Designing an antibody Fv against a Nocardia VbhA domain protein

The target is an antitoxin VbhA domain-containing protein from Nocardia: MTEPLPISEEFPDLFDGVPEQEQEAVVQVLASHRLDGMTLTREIVAEAIGYATGELSEAEYDQRVADRAATERG

The starting Fv, with each chain numbered sequentially, is: VH: QVQLVESGGGLIQPGGSLRLSCAVSGFMFQLRHLTWVRQAPGKGLEWVSVILFNGDTNYADSVVGRFTISRDNSKNTLYLQMNSLRAEDTAVYYCASEQGSIDKPRPIDYWGQGTLVTVSS VL: DIQMTQSPSTLSASVGDRVTITCRASQSISNNLAWYQQKPGKAPKLLIYDASSLESGVPSRFSGSGSGTEFTLTISSLQPDDFATYYCQQYKNPLSLTFGQGTKVDIK

Predicted structure:
């Protein structure tokens, strides 16, 4: 059984420049969902960071999640 | 999409206590700031209290020392503990939320439908 | 605390009128101002954020302008669905949110 890397170490470039409180919150949210069985891709992590920093609004985030789901399920 | 549903309102005597709950849906609950806003009958909106995603809180002067805001991230639930209730606390209490970015201010974008608290003898 | 003052408190208007509501902040809030619409018995609904950005699904007859301490909500041609109460709200500091007193738009 393989223990997952800390998410910020798995995608360190995505967390570059992210304020520490937002970084910690994103890591906690994603870690919780990974424990619930979600596979964390680079795109999922980037979207969560964009949401937390305010670069993505709620509507933009929802659209990206919907677009990704459509592509992956084909 | 975020949905908020308040509960716990009712009729209470002055000096009493009441606890409001707000069930919040959404994948990103832990990253949202959460707010209570109240509206007395026929009056405008009054901000009551906020709890940020990092746990920081603040209160309106009219309620500080009597009300306590809290959140339980494991239950996706916001609470407002109201003690030493007064007639002027009579209002519809709205649960509201905003996207939680400390560095980029965001507006309240989602509201519940409110729960009525009546403080009367 | 940043105080928000709206004017007028009430206005009467006819369908088709151009309606202007103003909101003044006691100190600069940059563009961190939102406008909400509220109908009786309903929760408020976000119309405008960042002073001038239109929320998704809001009709284009609504517009916002201003920055710093002076802000305006304009309805270019009032429709029957627009009779409601409007609130401005500042969010410069997430730990201290304040609303204007509200402006009721009544049918003339």
């Amino acid at each position: 059984m393989t223990e997952p890397l800390p998410i910020s170490e798995e995608f360190p470039d995505l967390f570059d420049g992210v304020p520490e409180q937002e970084q910690e919150a994103v890591v906690q949210v994603l870690a919780s969902h990974r424990l619930d069985g979600m596979t964390l891709t680079r795109e999922i992590v980037a979207e969560a960071i964009g949401y937390a920093t305010g670069e993505l609004s709620e509507a933009e985030y929802d659209q990206r999640v919907a677009d990704r789901a459509a592509t992956e399920r084909g | 999409q975020v949905q908020l549903v308040e509960s716990g309102g009712g009729l209470i005597q002055p000096g009493g206590s009441l606890r409001l709950s707000c069930a919040v849906s959404g994948f990103m609950f832990q990253l949202r700031h959460l707010t209570w806003v109240r509206q007395a009958p026929g009056k405008g909106l009054e901000w009551v209290s906020v709890i940020l995603f990092n746990g920081d809180t603040n209160y309106a002067d009219s309620v500080v020392g009597r009300f306590t805001i809290s959140r339980d991230n494991s239950k996706n639930t916001l609470y407002l503990q109201m003690n030493s209730l007064r007639a002027e606390d009579t209002a519809v209490y709205y649960c509201a939320s905003e996207q939680g970015s400390i560095d980029k201010p965001r507006p309240i974008d989602y509201w519940g439908q409110g729960t009525l608290v009546t403080v009367s003898s | 605390d940043i105080q928000m003052t709206q004017s007028p408190s009430t206005l009467s208007a006819s369908v088709g009128d151009r309606v202007t509501i103003t909101c003044r902040a006691s100190q600069s809030i940059s563009n961190n101002l939102a406008w909400y619409q509220q109908k009786p018995g309903k929760a408020p609904k976000l119309l405008i954020y960042d002073a001038s950005s239109l929320e998704s699904g809001v009709p284009s007859r609504f517009s916002g302008s201003g920055s710093g301490t002076e802000f305006t909500l304009t309805i270019s041609s009032l429709q029957p669905d627009d009779f409601a109460t409007y609130y401005c709200q500042q969010y410069k500091n997430p730990l201290s949110l304040t609303f204007g007193q509200g402006t009721k738009v009544d049918i003339k």

Every structure and outcome below is a computer prediction, not a laboratory measurement.

Design 1. The heavy-chain substitution K104R replaces a lysine that only grazes target Thr53 and Gly54. Probably, it leaves the binder holding the target about as tightly as before. Arg104 rests against target Gly54 and Glu55, but it keeps the same charge and forms no salt bridge, which may explain the lack of effect. The starting Fv remains the working design.

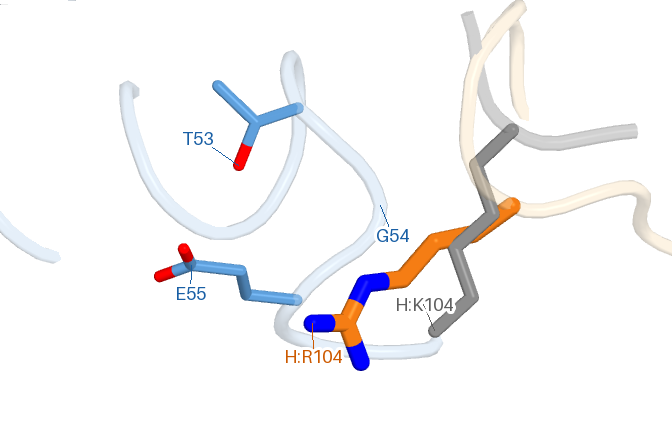
Heavy-chain K104R near target Thr53, Gly54 and Glu55, with the old side chain gray, the new one orange and target residues blue. Throughout, dashed lines are the polar contacts of just the one model drawn; some don't hold up in repeat predictions, and the text doesn't count them.

Design 2. Heavy-chain M28I, K104Q, R106S and D109K are made together. Met28 packs against target Ala48, Tyr51 and Tyr61, while Arg106 hydrogen-bonds to the target's Gly54 backbone and lies against Gly54 and Ser57. Lys104 and Asp109 make only glancing contacts. Versus the working design, this variant is probably the weaker binder. It has no reliable pose. Branched isoleucine may fit poorly where flexible methionine lies, but no single substitution can be blamed, and none is kept.

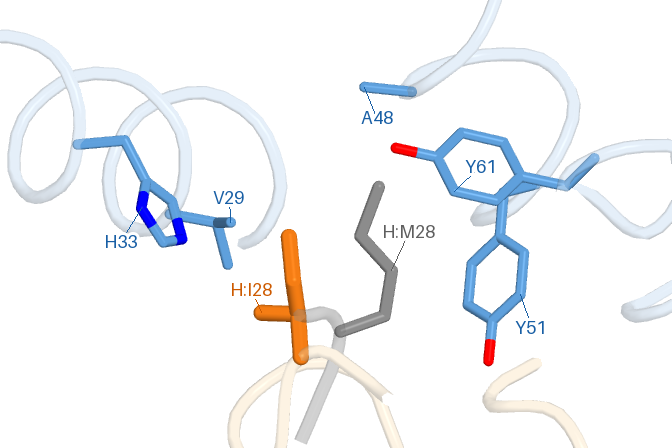
Heavy-chain M28I overlaid on the earlier pose, near target Ala48, Tyr51 and Tyr61.

Design 3. Heavy-chain D103F removes an aspartate lying close to the like-charged target Glu22. The substitution appears detrimental to predicted binding and is dropped. No dependable pose emerges. Removing the repulsion is apparently not enough, perhaps because a hydrophobic ring is a poor neighbor for a carboxylate.

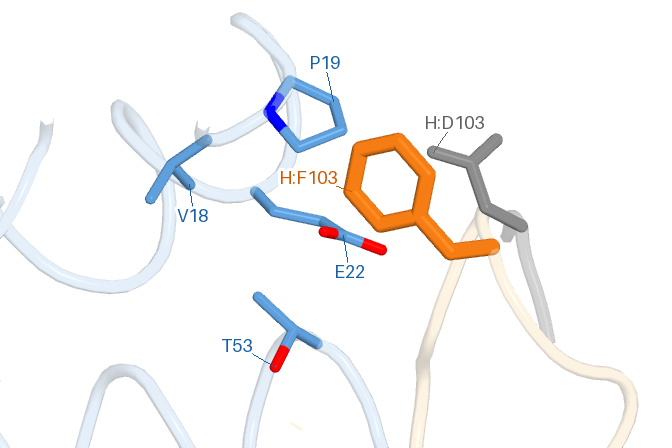
Heavy-chain D103F overlaid on the earlier pose, near target Pro19, Glu22 and Thr53.

Design 4. This design combines heavy-chain L31I, R32K, I102V and R106L. Leu31 packs against target Ala25, Tyr51 and Ala52, and Arg32 hydrogen-bonds to target Tyr51 and pairs with Glu58. The Ile102 backbone bonds to target Glu22, and Arg106 to the Gly54 backbone. The model suggests that affinity ends up lower than before. The complex is too uncertain to reveal the cause, and the working design stands.

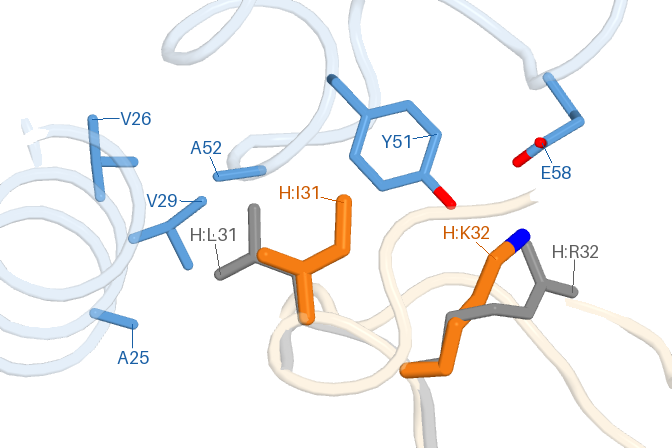
Heavy-chain L31I and R32K overlaid on the earlier pose, near target Ala25, Tyr51, Ala52 and Glu58.

Design 5. Heavy-chain M28I, D103R and R106G alter the methionine against target Ala48, Tyr51 and Tyr61, the aspartate near target Glu22, and the arginine bonded to target Gly54. Predicted binding with this set worsens, so it is discarded. The Fv cannot be placed with confidence. As in design 2, Met28 and Arg106 are both replaced, so losing either could be responsible.

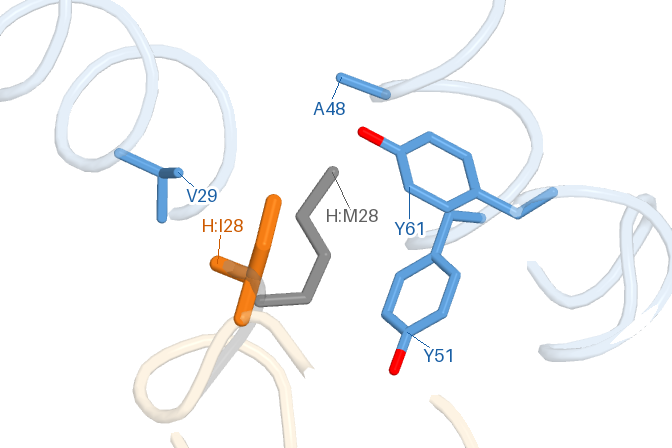
Heavy-chain M28I overlaid on the earlier pose, near target Val29, Ala48, Tyr51 and Tyr61.

Design 6. Heavy-chain L31I is made alone, at the leucine touching target Ala25, Tyr51 and Ala52. Introducing it is expected to lower binding, and Leu31 stays. No trustworthy pose is found. Isoleucine has the same volume but branches nearer the backbone, so this patch seems sensitive to shape. This substitution could by itself account for design 4.

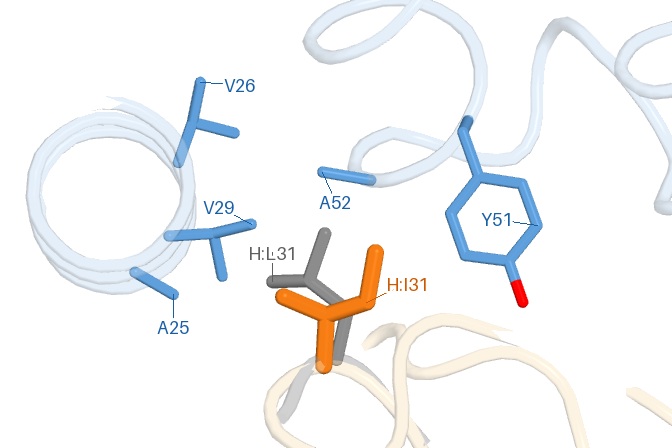
Heavy-chain L31I overlaid on the earlier pose, near target Ala25, Val29, Tyr51 and Ala52.

Design 7. Heavy-chain R32K, N54F, E98P and I102G come together. Arg32 engages target Tyr51 and Glu58, Asn54 hydrogen-bonds to target Gln21, Glu98 has no steady contact, and the Ile102 backbone bonds to target Glu22. Probably, the set leaves the binder holding the target much more tightly. Lys32 preserves the arginine's interactions and also packs on Tyr51, Phe54 lies against Gln21, and Pro98 brushes Glu58. Gly102 forms a backbone-to-backbone hydrogen bond with target Ala52. Heavy-chain Gln99 trades target Tyr51 and Leu56 for a backbone bond with Glu58, and heavy-chain Ser101 settles against Tyr51. Proline and glycine may reseat the CDR-H3 loop, though the credit cannot be divided. This becomes the working design.

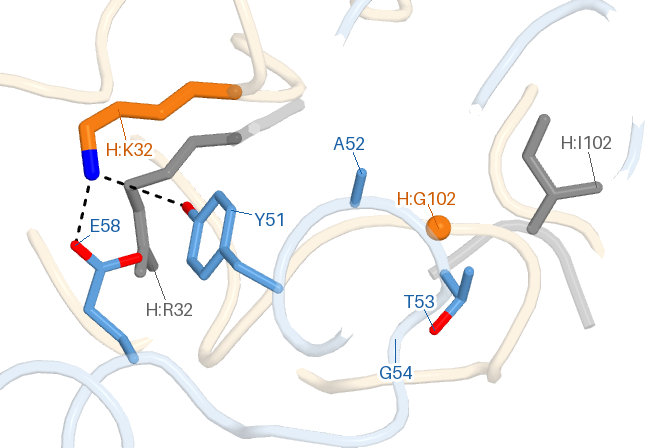
Heavy-chain I102G and R32K near target Tyr51, Ala52 and Glu58, with the old binder overlaid on the new pose.

Design 8. Heavy-chain F54H changes the ring lying against target Gln21. Versus the working design, the variant is probably an equally good binder. His54 makes the same contact, suggesting that either flat ring can serve here. Phe54 is retained.

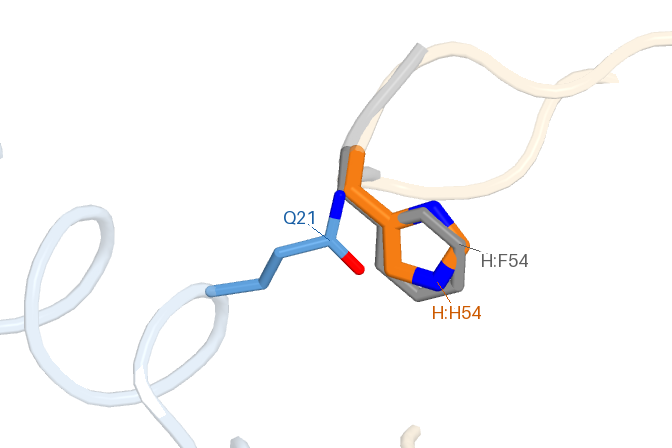
Heavy-chain F54H beside target Gln21.

Design 9. Heavy-chain G100P replaces a glycine in faint contact with target Tyr51 and Glu58. It appears strongly detrimental to predicted binding and is not kept. The model finds no convincing pose. Proline restricts the backbone and removes its amide hydrogen, which may prevent the loop from adopting its bound shape.

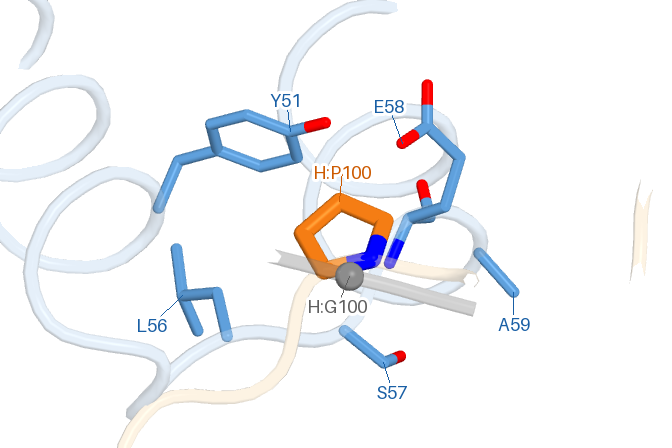
Heavy-chain G100P overlaid on the earlier pose, near target Tyr51, Ser57 and Glu58.

Design 10. Heavy-chain D103R is made alone, at an aspartate that now just skims target Thr53. The model suggests that it leaves affinity higher than before. Arg103 hydrogen-bonds to target Gln21 and forms a salt bridge with Glu22, which heavy-chain Phe54 now also touches. A long, positive side chain likely complements this acidic spot as aspartate and phenylalanine cannot. In design 5, its companions or the earlier loop may have masked the benefit. Arg103 joins the working design.

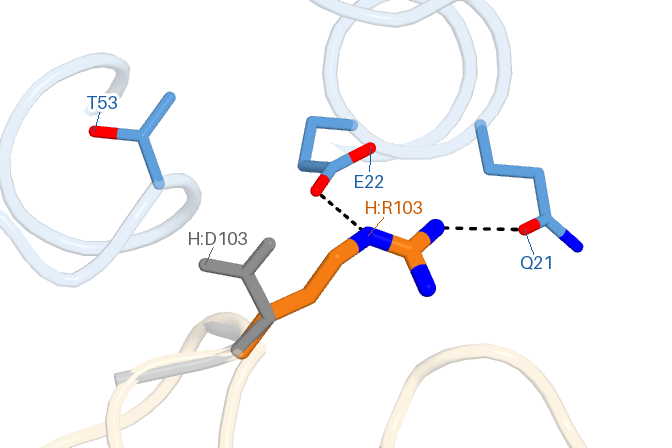
Heavy-chain D103R near target Gln21, Glu22 and Thr53.

Design 11. The heavy-chain substitutions are F53L, F54Y, G102D and R106G. Phe53 packs against target Glu22, Ala25 and Ala52, and Phe54 against Gln21 and Glu22. Gly102 and Arg106 bond to the target backbone at Ala52 and Gly54, respectively. Predicted binding with these changes worsens sharply, and none is adopted. The pose is unreliable. Losing the ring at 53 or putting an acid near the acidic target could each contribute.

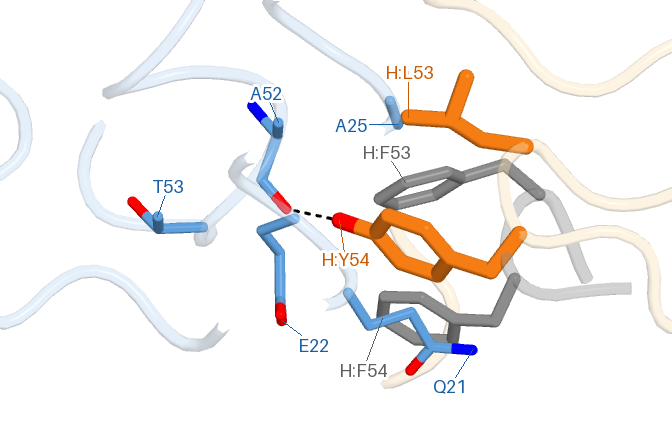
Heavy-chain F53L and F54Y near target Gln21, Glu22, Ala25 and Ala52.

Design 12. Heavy-chain F53Y adds a hydroxyl to the ring touching target Glu22, Ala25 and Ala52. Introducing it is predicted to raise binding. Tyr53 gives up Glu22 but stays against both alanines and hydrogen-bonds to the Ala52 backbone. The gain probably comes from adding a polar anchor while preserving nonpolar packing. Tyr53 is carried forward.

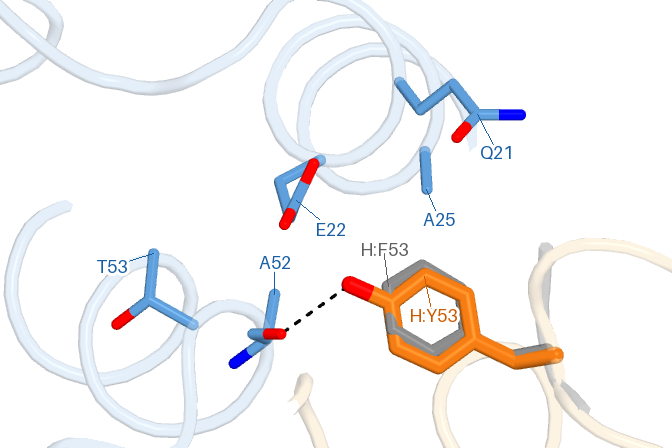
Heavy-chain F53Y near target Glu22, Ala25 and Ala52.

Design 13. Heavy-chain F27T, Q30F and Y110K are combined. Phe27 packs against target His33, Met38 and Tyr61, and its backbone bonds to His33. Gln30 touches target Val29, and Tyr110 lies on target Glu58. Probably, the combination leaves the binder holding the target far less tightly. Phe30 spreads across target Ala25, Gln28 and Val29, but Thr27 only grazes Tyr61 and Lys110 has no steady partner. The losses seem to outweigh the added packing, and the working design is unchanged.

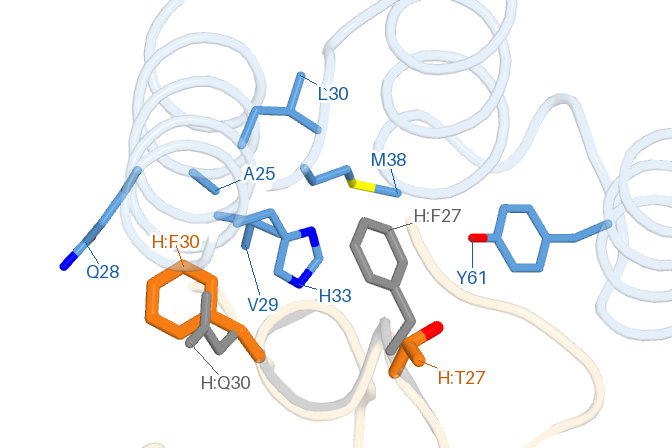
Heavy-chain F27T and Q30F near target Gln28, Val29, His33, Met38 and Tyr61.

Design 14. Heavy-chain M28L, Q99N and G102L alter the methionine against target Ala48, Tyr51 and Tyr61, and the residues whose backbones bond to target Glu58 and Ala52. Versus the working design, this variant is probably a much weaker binder. Leu28 misses Ala48, Asn99 shifts to target Tyr51 and Leu56, and Leu102 makes no lasting contact. Heavy-chain Tyr53 and Phe54 also lose packing, while heavy-chain Ser101 moves from target Tyr51 to Thr53 and Val2 gains a backbone bond to target Asp62. The loops seem to settle less favorably, and the set is dropped.

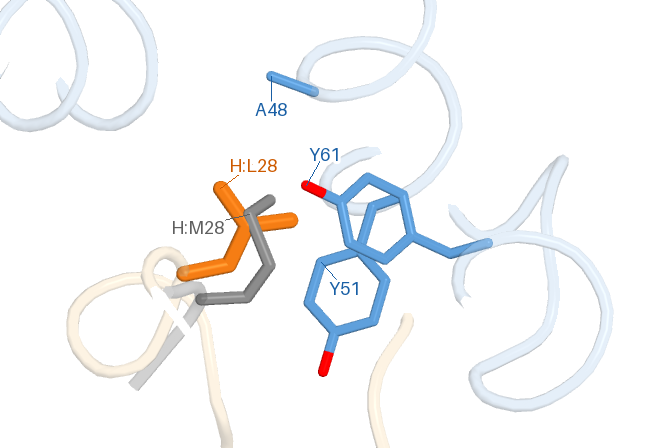
Heavy-chain M28L near target Ala48, Tyr51 and Tyr61.

Design 15. This design carries heavy-chain H33N, F54N, G102F and R106K. Heavy-chain His33 has no steady contact, Phe54 covers target Gln21 and Glu22, and Gly102 and Arg106 bond to target Ala52 and Gly54. The set appears highly detrimental to predicted binding and is not retained. No credible pose results. Designs 11 and 14 also replace Gly102, hinting that bulk there is unwelcome, although no variant isolates it.

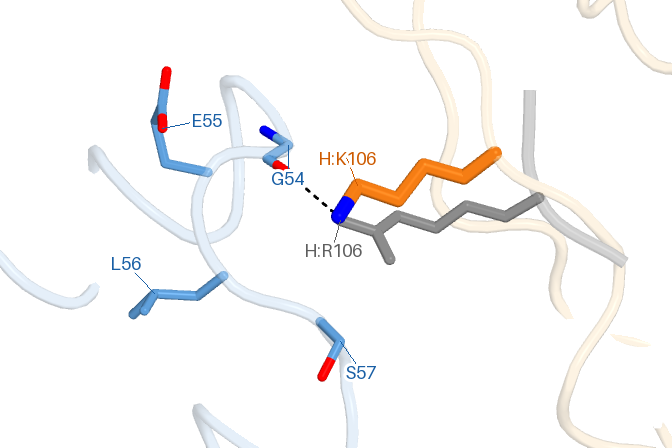
Heavy-chain R106K near target Gly54, Glu55, Leu56 and Ser57.

Design 16. Heavy-chain F27L, L31H, S101A and R103Q are introduced. Phe27 contacts target His33, Met38 and Tyr61, and Leu31 sits among target Ala25, Val29, Tyr51 and Ala52. Ser101 touches target Tyr51, and Arg103 engages Gln21 and Glu22. The model suggests that affinity falls far below its previous level, so the working design stands. Without a dependable pose the cause is uncertain, but a polar ring in the Leu31 patch and the loss of charge at 103 are plausible suspects.

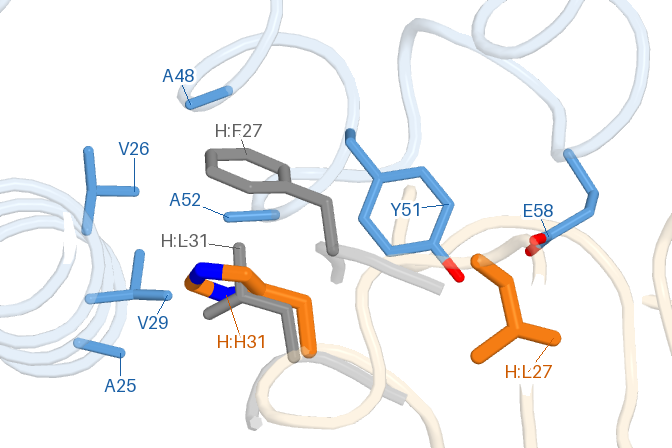
Heavy-chain L31H and F27L overlaid on the earlier pose, near target Ala25, Val29, Tyr51 and Ala52.

Design 17. Heavy-chain R103G removes the side chain that engages target Gln21 and Glu22. Predicted binding with it worsens, and Arg103 stays. Gly103 merely brushes target Thr53. This suggests that the arginine contributes through its own interactions, beyond simply displacing an acid.

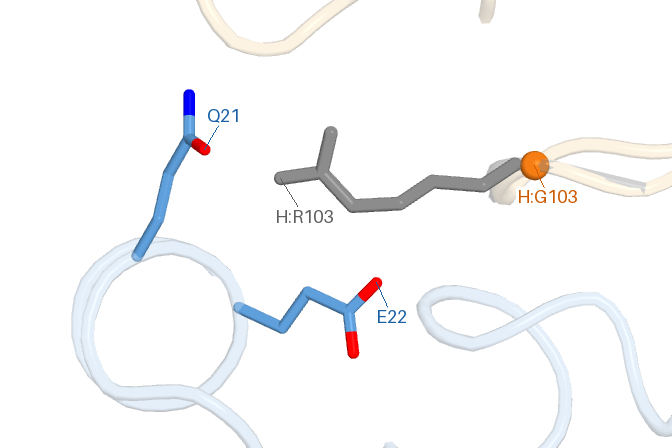
Heavy-chain R103G near target Gln21 and Glu22.

Design 18. Heavy-chain F27L, G100S and S101H are made together. Phe27 contacts target His33, Met38 and Tyr61, Gly100 grazes target Ser57 and Glu58, and Ser101 rests on target Tyr51. Introducing the set is expected to raise binding. Leu27 keeps only the packing and backbone bond with His33, and Ser100 lies against Ser57. His101 packs on Tyr51 and hydrogen-bonds to it and to Glu58. Heavy-chain Gln30 gains a bond to target Gln28, while Gly102 and Arg106 lose their contacts. The histidine's polar ring may drive the gain, but it is not tested alone. All three substitutions are kept.

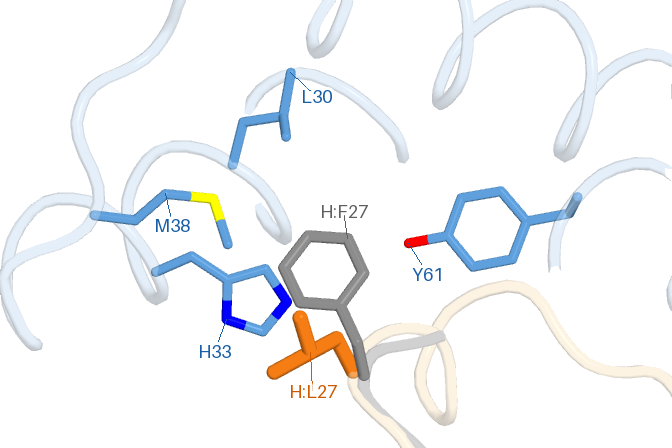
Heavy-chain F27L near target Leu30, His33, Met38 and Tyr61.

Design 18 is the best overall, with a confidently modelled interface and far stronger predicted binding than the starting Fv. It carries heavy-chain F27L, R32K, F53Y, N54F, E98P, G100S, S101H, I102G and D103R, and the light chain is unchanged.

Its sequence is: VH: QVQLVESGGGLIQPGGSLRLSCAVSGLMFQLKHLTWVRQAPGKGLEWVSVILYFGDTNYADSVVGRFTISRDNSKNTLYLQMNSLRAEDTAVYYCASPQSHGRKPRPIDYWGQGTLVTVSS VL: DIQMTQSPSTLSASVGDRVTITCRASQSISNNLAWYQQKPGKAPKLLIYDASSLESGVPSRFSGSGSGTEFTLTISSLQPDDFATYYCQQYKNPLSLTFGQGTKVDIK

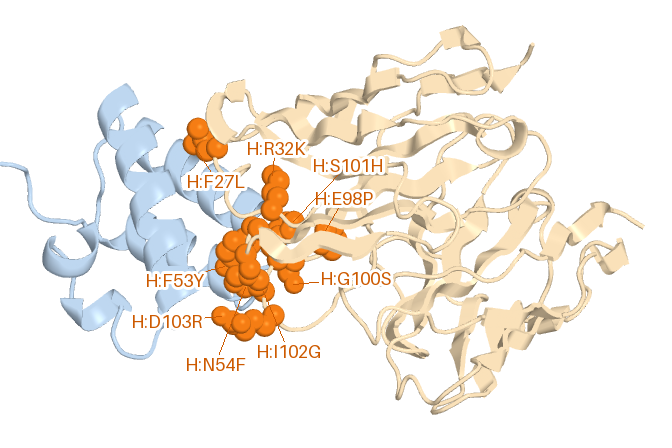
The whole final complex, with the target pale blue, the binder pale orange and side chains that differ from the start as orange spheres.

The predictions favor a binder that meets this largely helical surface with its heavy chain, combining fitted nonpolar packing with well-placed polar groups. Target Tyr51 is central. Heavy-chain Met28 and Leu31 pack around it, with Leu31 also covering target Ala25, Val29 and Ala52. Heavy-chain Lys32 and His101 link Tyr51 to target Glu58, an acid further held by the heavy-chain Gln99 backbone and flanked by Val2 and Tyr110.

Toward target Gln21 and Glu22, the predictions favor a long, positive arginine at heavy-chain 103 and a ring, phenylalanine or histidine, at 54. Tyrosine at heavy-chain 53 suits the target's exposed alanines and the Ala52 backbone. At heavy-chain 27, leucine or phenylalanine can cover target His33, and small residues, Ser100 and Gly102, appear to suit the CDR-H3 loop.

The clearest heavy-chain choices to avoid, by these predictions, are isoleucine at 31, proline at 100, and aspartate, phenylalanine or glycine at 103. Replacing Met28, enlarging Gly102, or removing the large side chains at 27 and 110 also accompanies weaker predicted binding, though only in combination with other substitutions.